Student: The target is a NIPSNAP domain-containing protein from Streptomyces.

Target sequence: MTENGTPKLPYTEGSVWSLQFIQVKPGATSKYLDHLRGTWTPLMEEAKRQGVLTGYRILMGPPSGADDWNVLLVVEVPNMSSLDGYGQKIAAIEAGIRNGEHPTGTAELRGVLGAKLVREITLH

Starting binder: GAREMIEEALKELAKAKSKDEFYHKFDLHVMLIAMMEHKYSPEERKLFLDFANNGEEIYKALKAAQ

This is the structural model for those sequences.
């Protein structure tokens, strides 16, 4: 059925979600989570406060196999146009909250298995 | 695309004055490059993953060039 001459899709599109699939190395979970708490989370909180993103999550779970992720970093923005200038806005926020000493050594703690940008949908 | 974003990242990372500054900037660039994954060809995805998973080697290479 069409309305206003436009075909009606079987779903409505919602937020855009950025997924980063992480494999934390054996024995490194505590250190990696401490790193995220000291660096990633404050950045995400300030970005959310400024309206640059609408949400973020850290999801953790046992891998299904030796080559599976065990941490998923999630960022939500409301639409694709929110990504215009996103990098510059995030870099400015990071520069503003960084005051000196921070933990080092993140690449030795984890591998990146991939990333995906997805769109939330609601079926009718 | 990914190639251009990685090249820009490497220029900024070369300016880092400490390992701490390097890794903060590196993690930021990994996150930003990952945000654009939906536009990547298979080649670009490989470039991204190679960048994201070789931070220590990149750090050493940039330091050695100084």
């Amino acid at each position: 059925m069409t309305e206003n001459g436009t075909p009606k899709l079987p779903y409505t599109e919602g937020s855009v979600w950025s997924l980063q699939f992480i494999q934390v190395k054996p024995g490194a979970t505590s250190k990696y989570l401490d790193h995220l708490r000291g660096t990633w989370t404050p950045l995400m909180e300030e970005a959310k406060r400024q309206g640059v993103l609408t949400g973020y999550r850290i999801l953790m779970g046992p891998p299904s196999g030796a080559d599976d992720w065990n941490v998923l970093l999630v960022v939500e923005v409301p639409n694709m146009s929110s990504l215009d200038g996103y990098g510059q806005k995030i870099a400015a926020i990071e520069a503003g909250i960084r005051n000196g000493e921070h933990p080092t050594g993140t690449a030795e703690l984890r591998g990146v298995l991939g990333a995906k940008l997805v769109r939330e949908i609601t079926l009718h | 695309g990914a190639r251009e974003m990685i090249e820009e990242a490497l220029k900024e990372l070369a300016k880092a004055k400490s390992k701490d500054e390097f890794y903060h900037k590196f993690d930021l660039h990994v996150m930003l490059i990952a945000m654009m994954e939906h536009k990547y060809s298979p080649e670009e995805r490989k470039l991204f993953l190679d960048f994201a998973n070789n931070g220590e080697e990149i750090y050493k290479a940039l330091k050695a060039a100084q």

All structures and outcomes here come from computer prediction, and none from an assay.

Does the binder's N53W variant bind the target less well than the starting sequence?

Tutor: Yes, it is predicted to bind far less well. N53, in the binder's third helix, lies against target V112 and hydrogen bonds to its backbone. With tryptophan, no reliable bound arrangement emerges. The bulky ring probably cannot reproduce the small amide's fit.

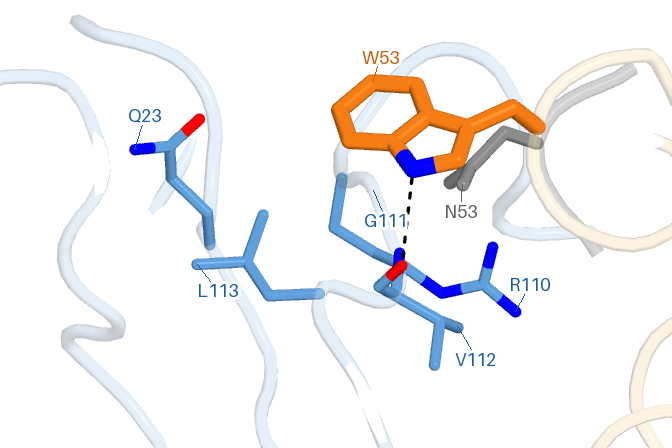
N53W is shown near target R110, V112 and L113, with the old side chain gray, the new one orange and target residues blue. Each close-up shows one of several predicted models, with close polar atoms joined by dashes; only those that persist from model to model count as bonds in the text.

Student: What does A52W, next door, do to affinity?

Tutor: It sharply reduces predicted affinity. Binder A52 touches target V112 while its backbone hydrogen bonds to target R110. The variant cannot be placed with confidence, which suggests that this close approach leaves no room for a ring.

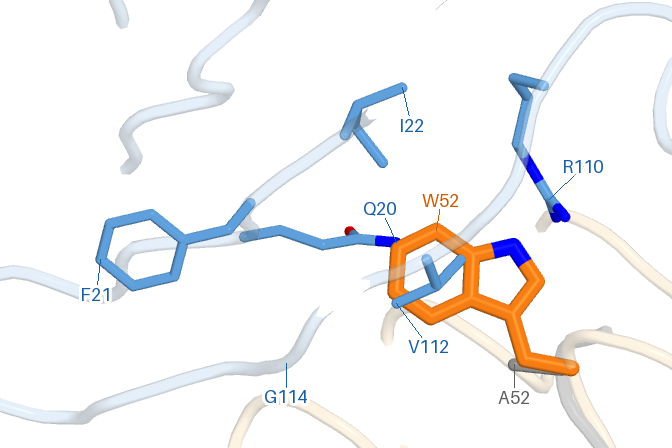
A52W is laid onto the earlier design's pose, near target Q20, R110 and V112.

Student: In which direction does R45L push binding?

Tutor: Downward, in the prediction. R45 in the binder's third helix only grazes target G114 and A115, and leucine finds no lasting partner. Contacts elsewhere are both gained and lost, leaving the cause unclear.

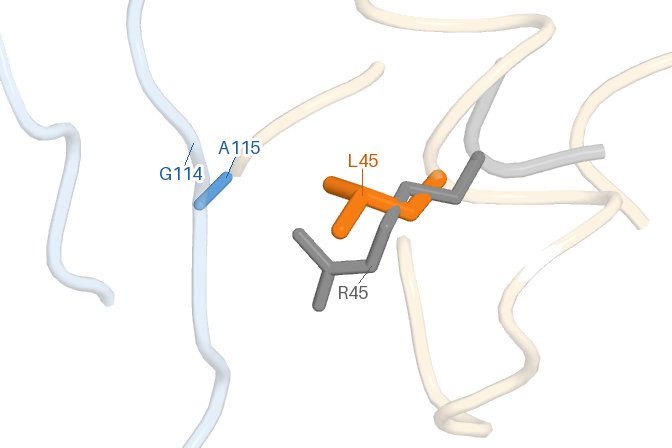
R45L is shown with target G114 and A115.

Student: Does M31D bind less well than the parent sequence?

Tutor: No, it is predicted to bind far better. M31, in the binder's second helix, rests against target M44, whereas aspartate hydrogen bonds to target Q20 and W40. A short acceptor seems to suit their amide and indole NH groups better than a greasy chain does. Binder E37 also gains a hydrogen bond to the backbone of target L117. M31D joins the parent sequence.

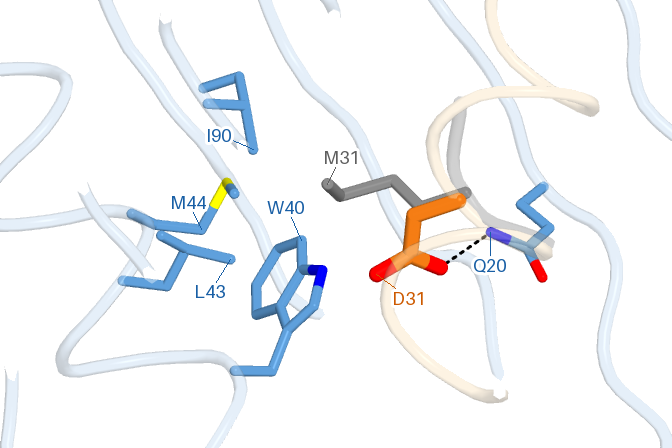
M31D is shown with target Q20, W40 and M44.

Student: What does Y23K do to affinity?

Tutor: It raises predicted affinity, and is carried forward. Tyrosine, in the second helix, lies against target H102 and G105, while lysine forms a salt bridge with target E108. Nearby contacts shift too, with binder D20 meeting target T104 and binder F26 meeting target A107. The gain may owe as much to that resettling as to the charge pair.

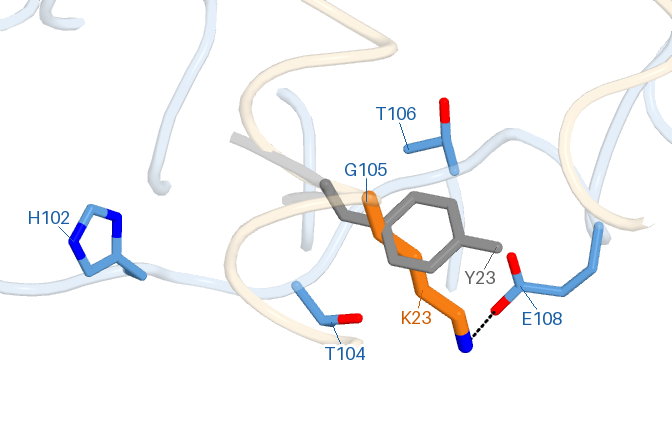
Y23K is shown with target H102, G105 and E108.

Student: Which way does L32I push binding?

Tutor: Nowhere; predicted binding stays about level. Binder L32 nestles against Y86, G87 and I90 on a target helix. Isoleucine loses Y86 but keeps the others, apparently covering enough of this hydrophobic patch. The parent sequence keeps leucine.

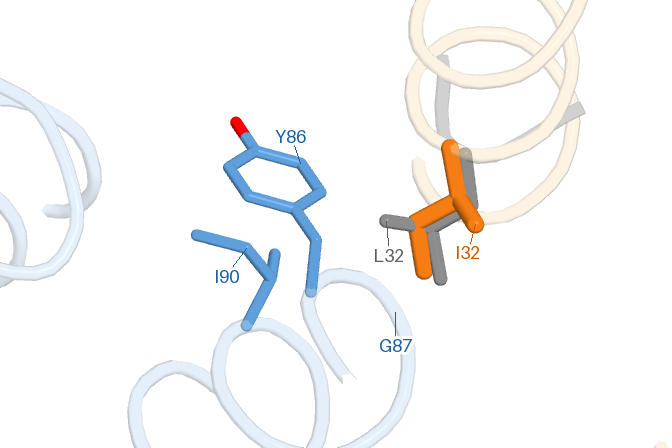
L32I is shown with target Y86, G87 and I90.

Student: Does A52R bind less well than the parent sequence?

Tutor: Yes, far less well by prediction. Alanine's contacts with target R110 and V112 give way to a complex with no dependable geometry. Flexible, charged arginine fares like rigid tryptophan, so size is the likely problem.

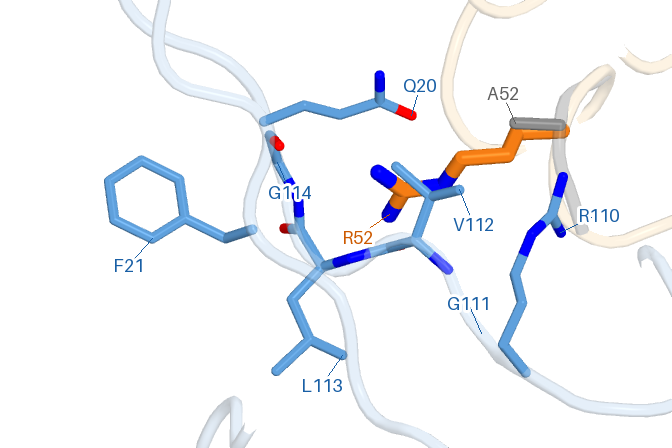
A52R is laid onto the earlier design's pose, near target Q20, R110 and V112.

Student: What does E37M do to affinity?

Tutor: It leaves predicted affinity about the same. E37, in the binder's second helix, touches A115 and K116 on a target strand and hydrogen bonds to the backbone of target L117. Methionine retains only the A115 contact, so that hydrogen bond seems to bring little net benefit. The substitution is not kept.

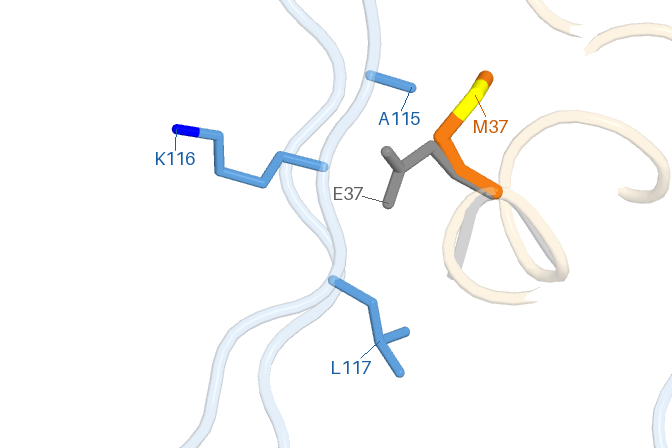
E37M is shown with target A115, K116 and L117.

Student: In which direction does A34D push binding?

Tutor: Steeply downward, as modelled. A34 in the binder's second helix sits against target Q20. Aspartate keeps that contact, touches target A115 and hydrogen bonds to target S18, so the contacts alone do not explain the drop. Burying a charge in a tight space near binder D31 may cost more than the new bond repays.

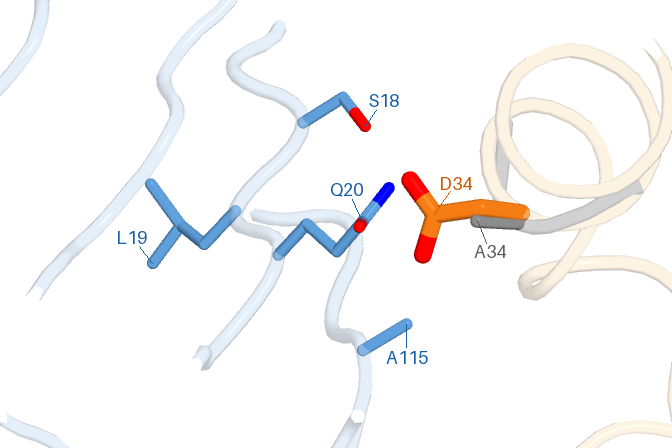
A34D is shown with target S18, Q20 and A115.

Student: Does the F48I variant bind less well than the parent sequence?

Tutor: Yes, its predicted binding is weaker. F48 reaches from the binder's third helix to target V112, while isoleucine makes no consistent contact with the target. The shorter, branched side chain probably cannot span the gap, and a new contact between binder L49 and target L113 does not appear to compensate.

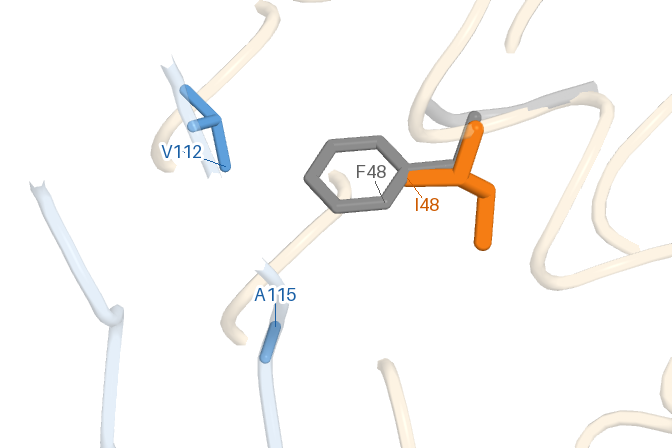
F48I is shown with target V112 and A115.

Student: What does E37A do to affinity?

Tutor: It leaves computed affinity essentially alone, and the parent sequence stands. Like methionine, alanine touches target A115 but gives up target K116 and the hydrogen bond to L117. Glutamate's length and charge both look dispensable.

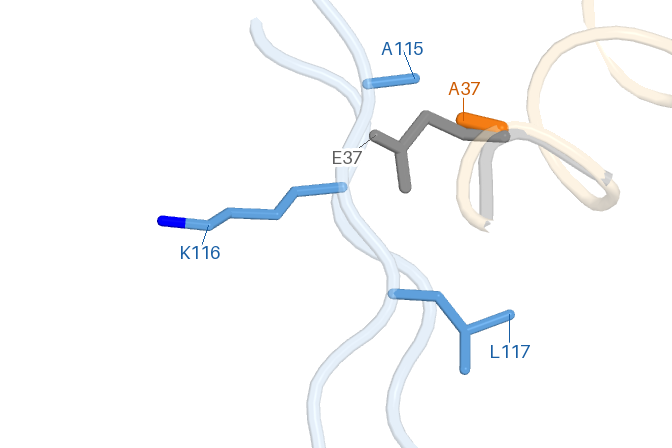
E37A is shown with target A115, K116 and L117.

Student: Which way does A34R push binding?

Tutor: Far downward, according to the prediction. Where alanine touches only target Q20, arginine also reaches and hydrogen bonds to target S18 and L73. However, binder D31 trades its hydrogen bond with target Q20 for one with W40, and binder D27 loses its salt bridge to target R110. The long side chain seems to wedge itself in at its neighbours' expense.

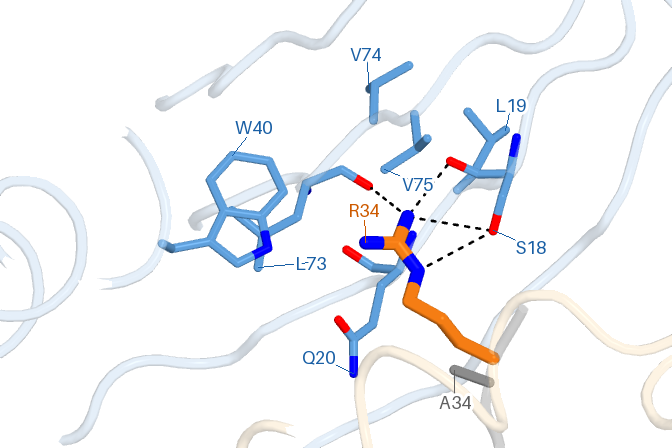
A34R is shown with target S18, Q20, W40 and L73.

Student: Does A52L bind less well than the parent sequence?

Tutor: Yes, the predicted loss is large. Alanine fits closely against target R110 and V112, but leucine yields no trustworthy placement. Even a hydrophobic residue that would ordinarily suit valine appears too big, perhaps because it holds the binder's backbone away from R110.

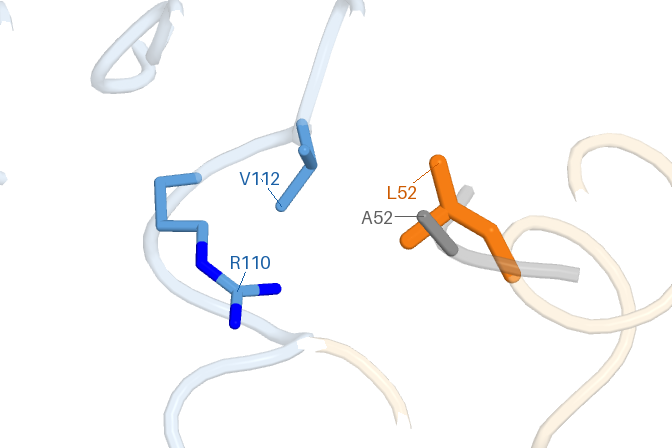
A52L is shown with target R110 and V112.

Student: What does E37V do to affinity?

Tutor: It raises predicted affinity, and enters the parent sequence. Valine loses glutamate's hydrogen bond to target L117 but touches both target A115 and K116, whereas methionine and alanine touch only A115. Its compact, branched shape may fit this strand without the cost of pulling a charge out of water.

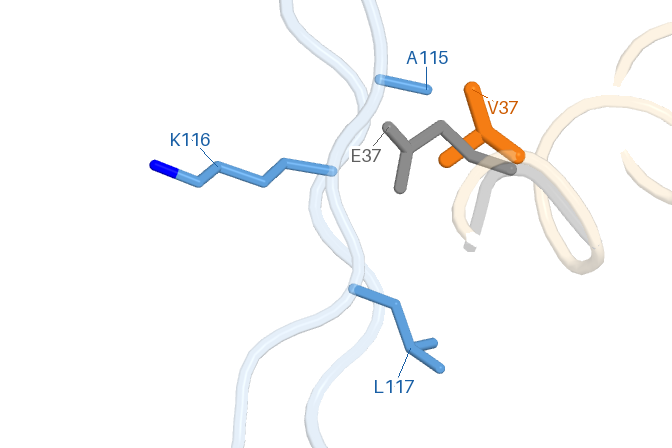
E37V is shown with target A115, K116 and L117.

Student: In which direction does K23Y push binding?

Tutor: Neither; it stays roughly put in the prediction, so lysine remains. Tyrosine gives up the contact with target T104 and the salt bridge to E108, but lies against target A107 and E108. Binder H24 also gains a hydrogen bond to the backbone of target P103. Tyrosine now has different partners than it does before Y23K, which may be why the reversal costs so little.

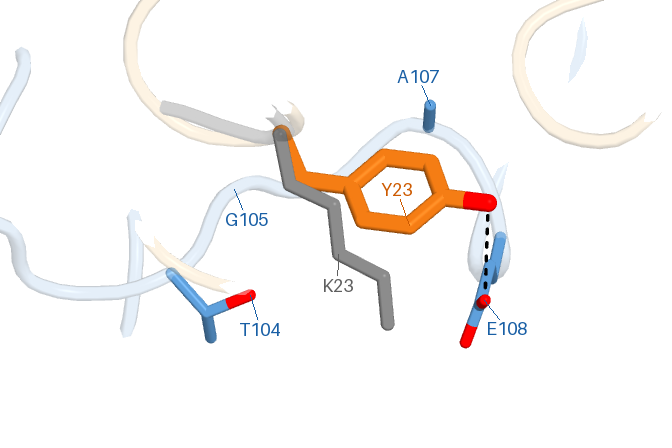
K23Y is shown with target T104, A107 and E108.

Student: Does K23S bind less well than the parent sequence?

Tutor: No, it is expected to bind about as well. Serine loses the salt bridge to target E108 but hydrogen bonds to T104 and the backbone of G105 in the target's loop. Binder H24 adds contacts with target H102 and P103. These gains plausibly offset the missing charge pair. Lysine is retained.

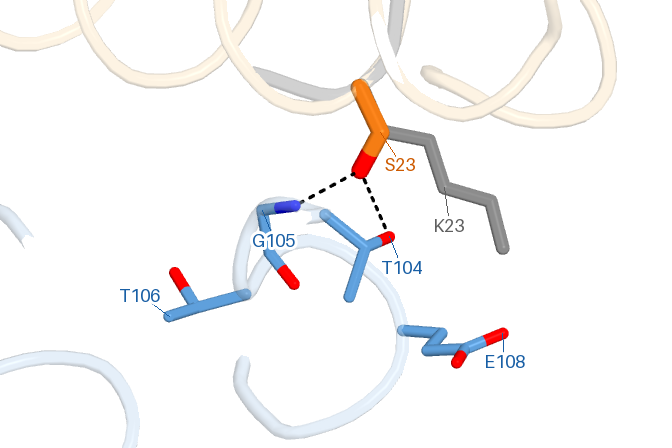
K23S is shown with target T104, G105 and E108.

Student: Which design is best overall?

Tutor: The one carrying M31D, Y23K and E37V. It has a confidently modelled interface and is predicted to bind far better than the start.

Final binder: GAREMIEEALKELAKAKSKDEFKHKFDLHVDLIAMMVHKYSPEERKLFLDFANNGEEIYKALKAAQ

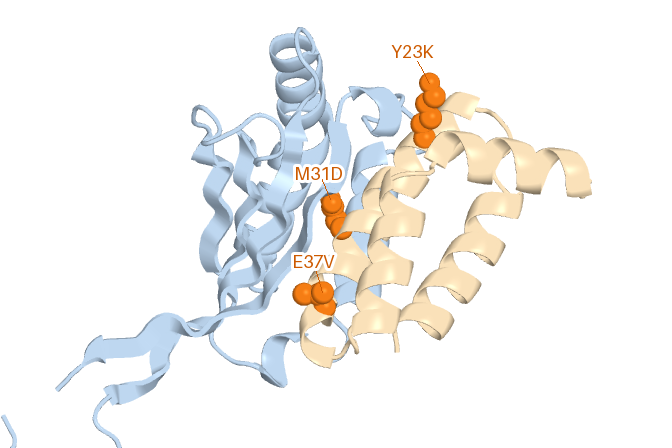
The whole final complex is shown with the target pale blue, the binder pale orange and the side chains from Y23K, M31D and E37V as orange spheres.

Student: So what does this target want from a binder?

Tutor: The predictions favor a second helix that combines well-placed polar groups with hydrophobic cover. The largest gain comes from aspartate at binder position 31, hydrogen bonding to target Q20. Leucine or isoleucine at 32 covers target G87 and I90, and valine is the best residue tried at 37, against target A115 and K116. Position 23 accepts lysine, tyrosine or serine in the final background. Binder D20, H24 and D27 add hydrogen bonds, and binder M35 and H38 meet hydrophobic surfaces, though no variant tests them.

In the third helix, the predictions favor a close fit around target V112, with phenylalanine's reach at 48, alanine's small size at 52 and asparagine's bond to the target backbone at 53. They also prefer arginine to leucine at 45, for unclear reasons. Above all, they argue against bulk at 52 or 53, and against replacing binder A34 with a larger, charged residue, even one that makes extra hydrogen bonds.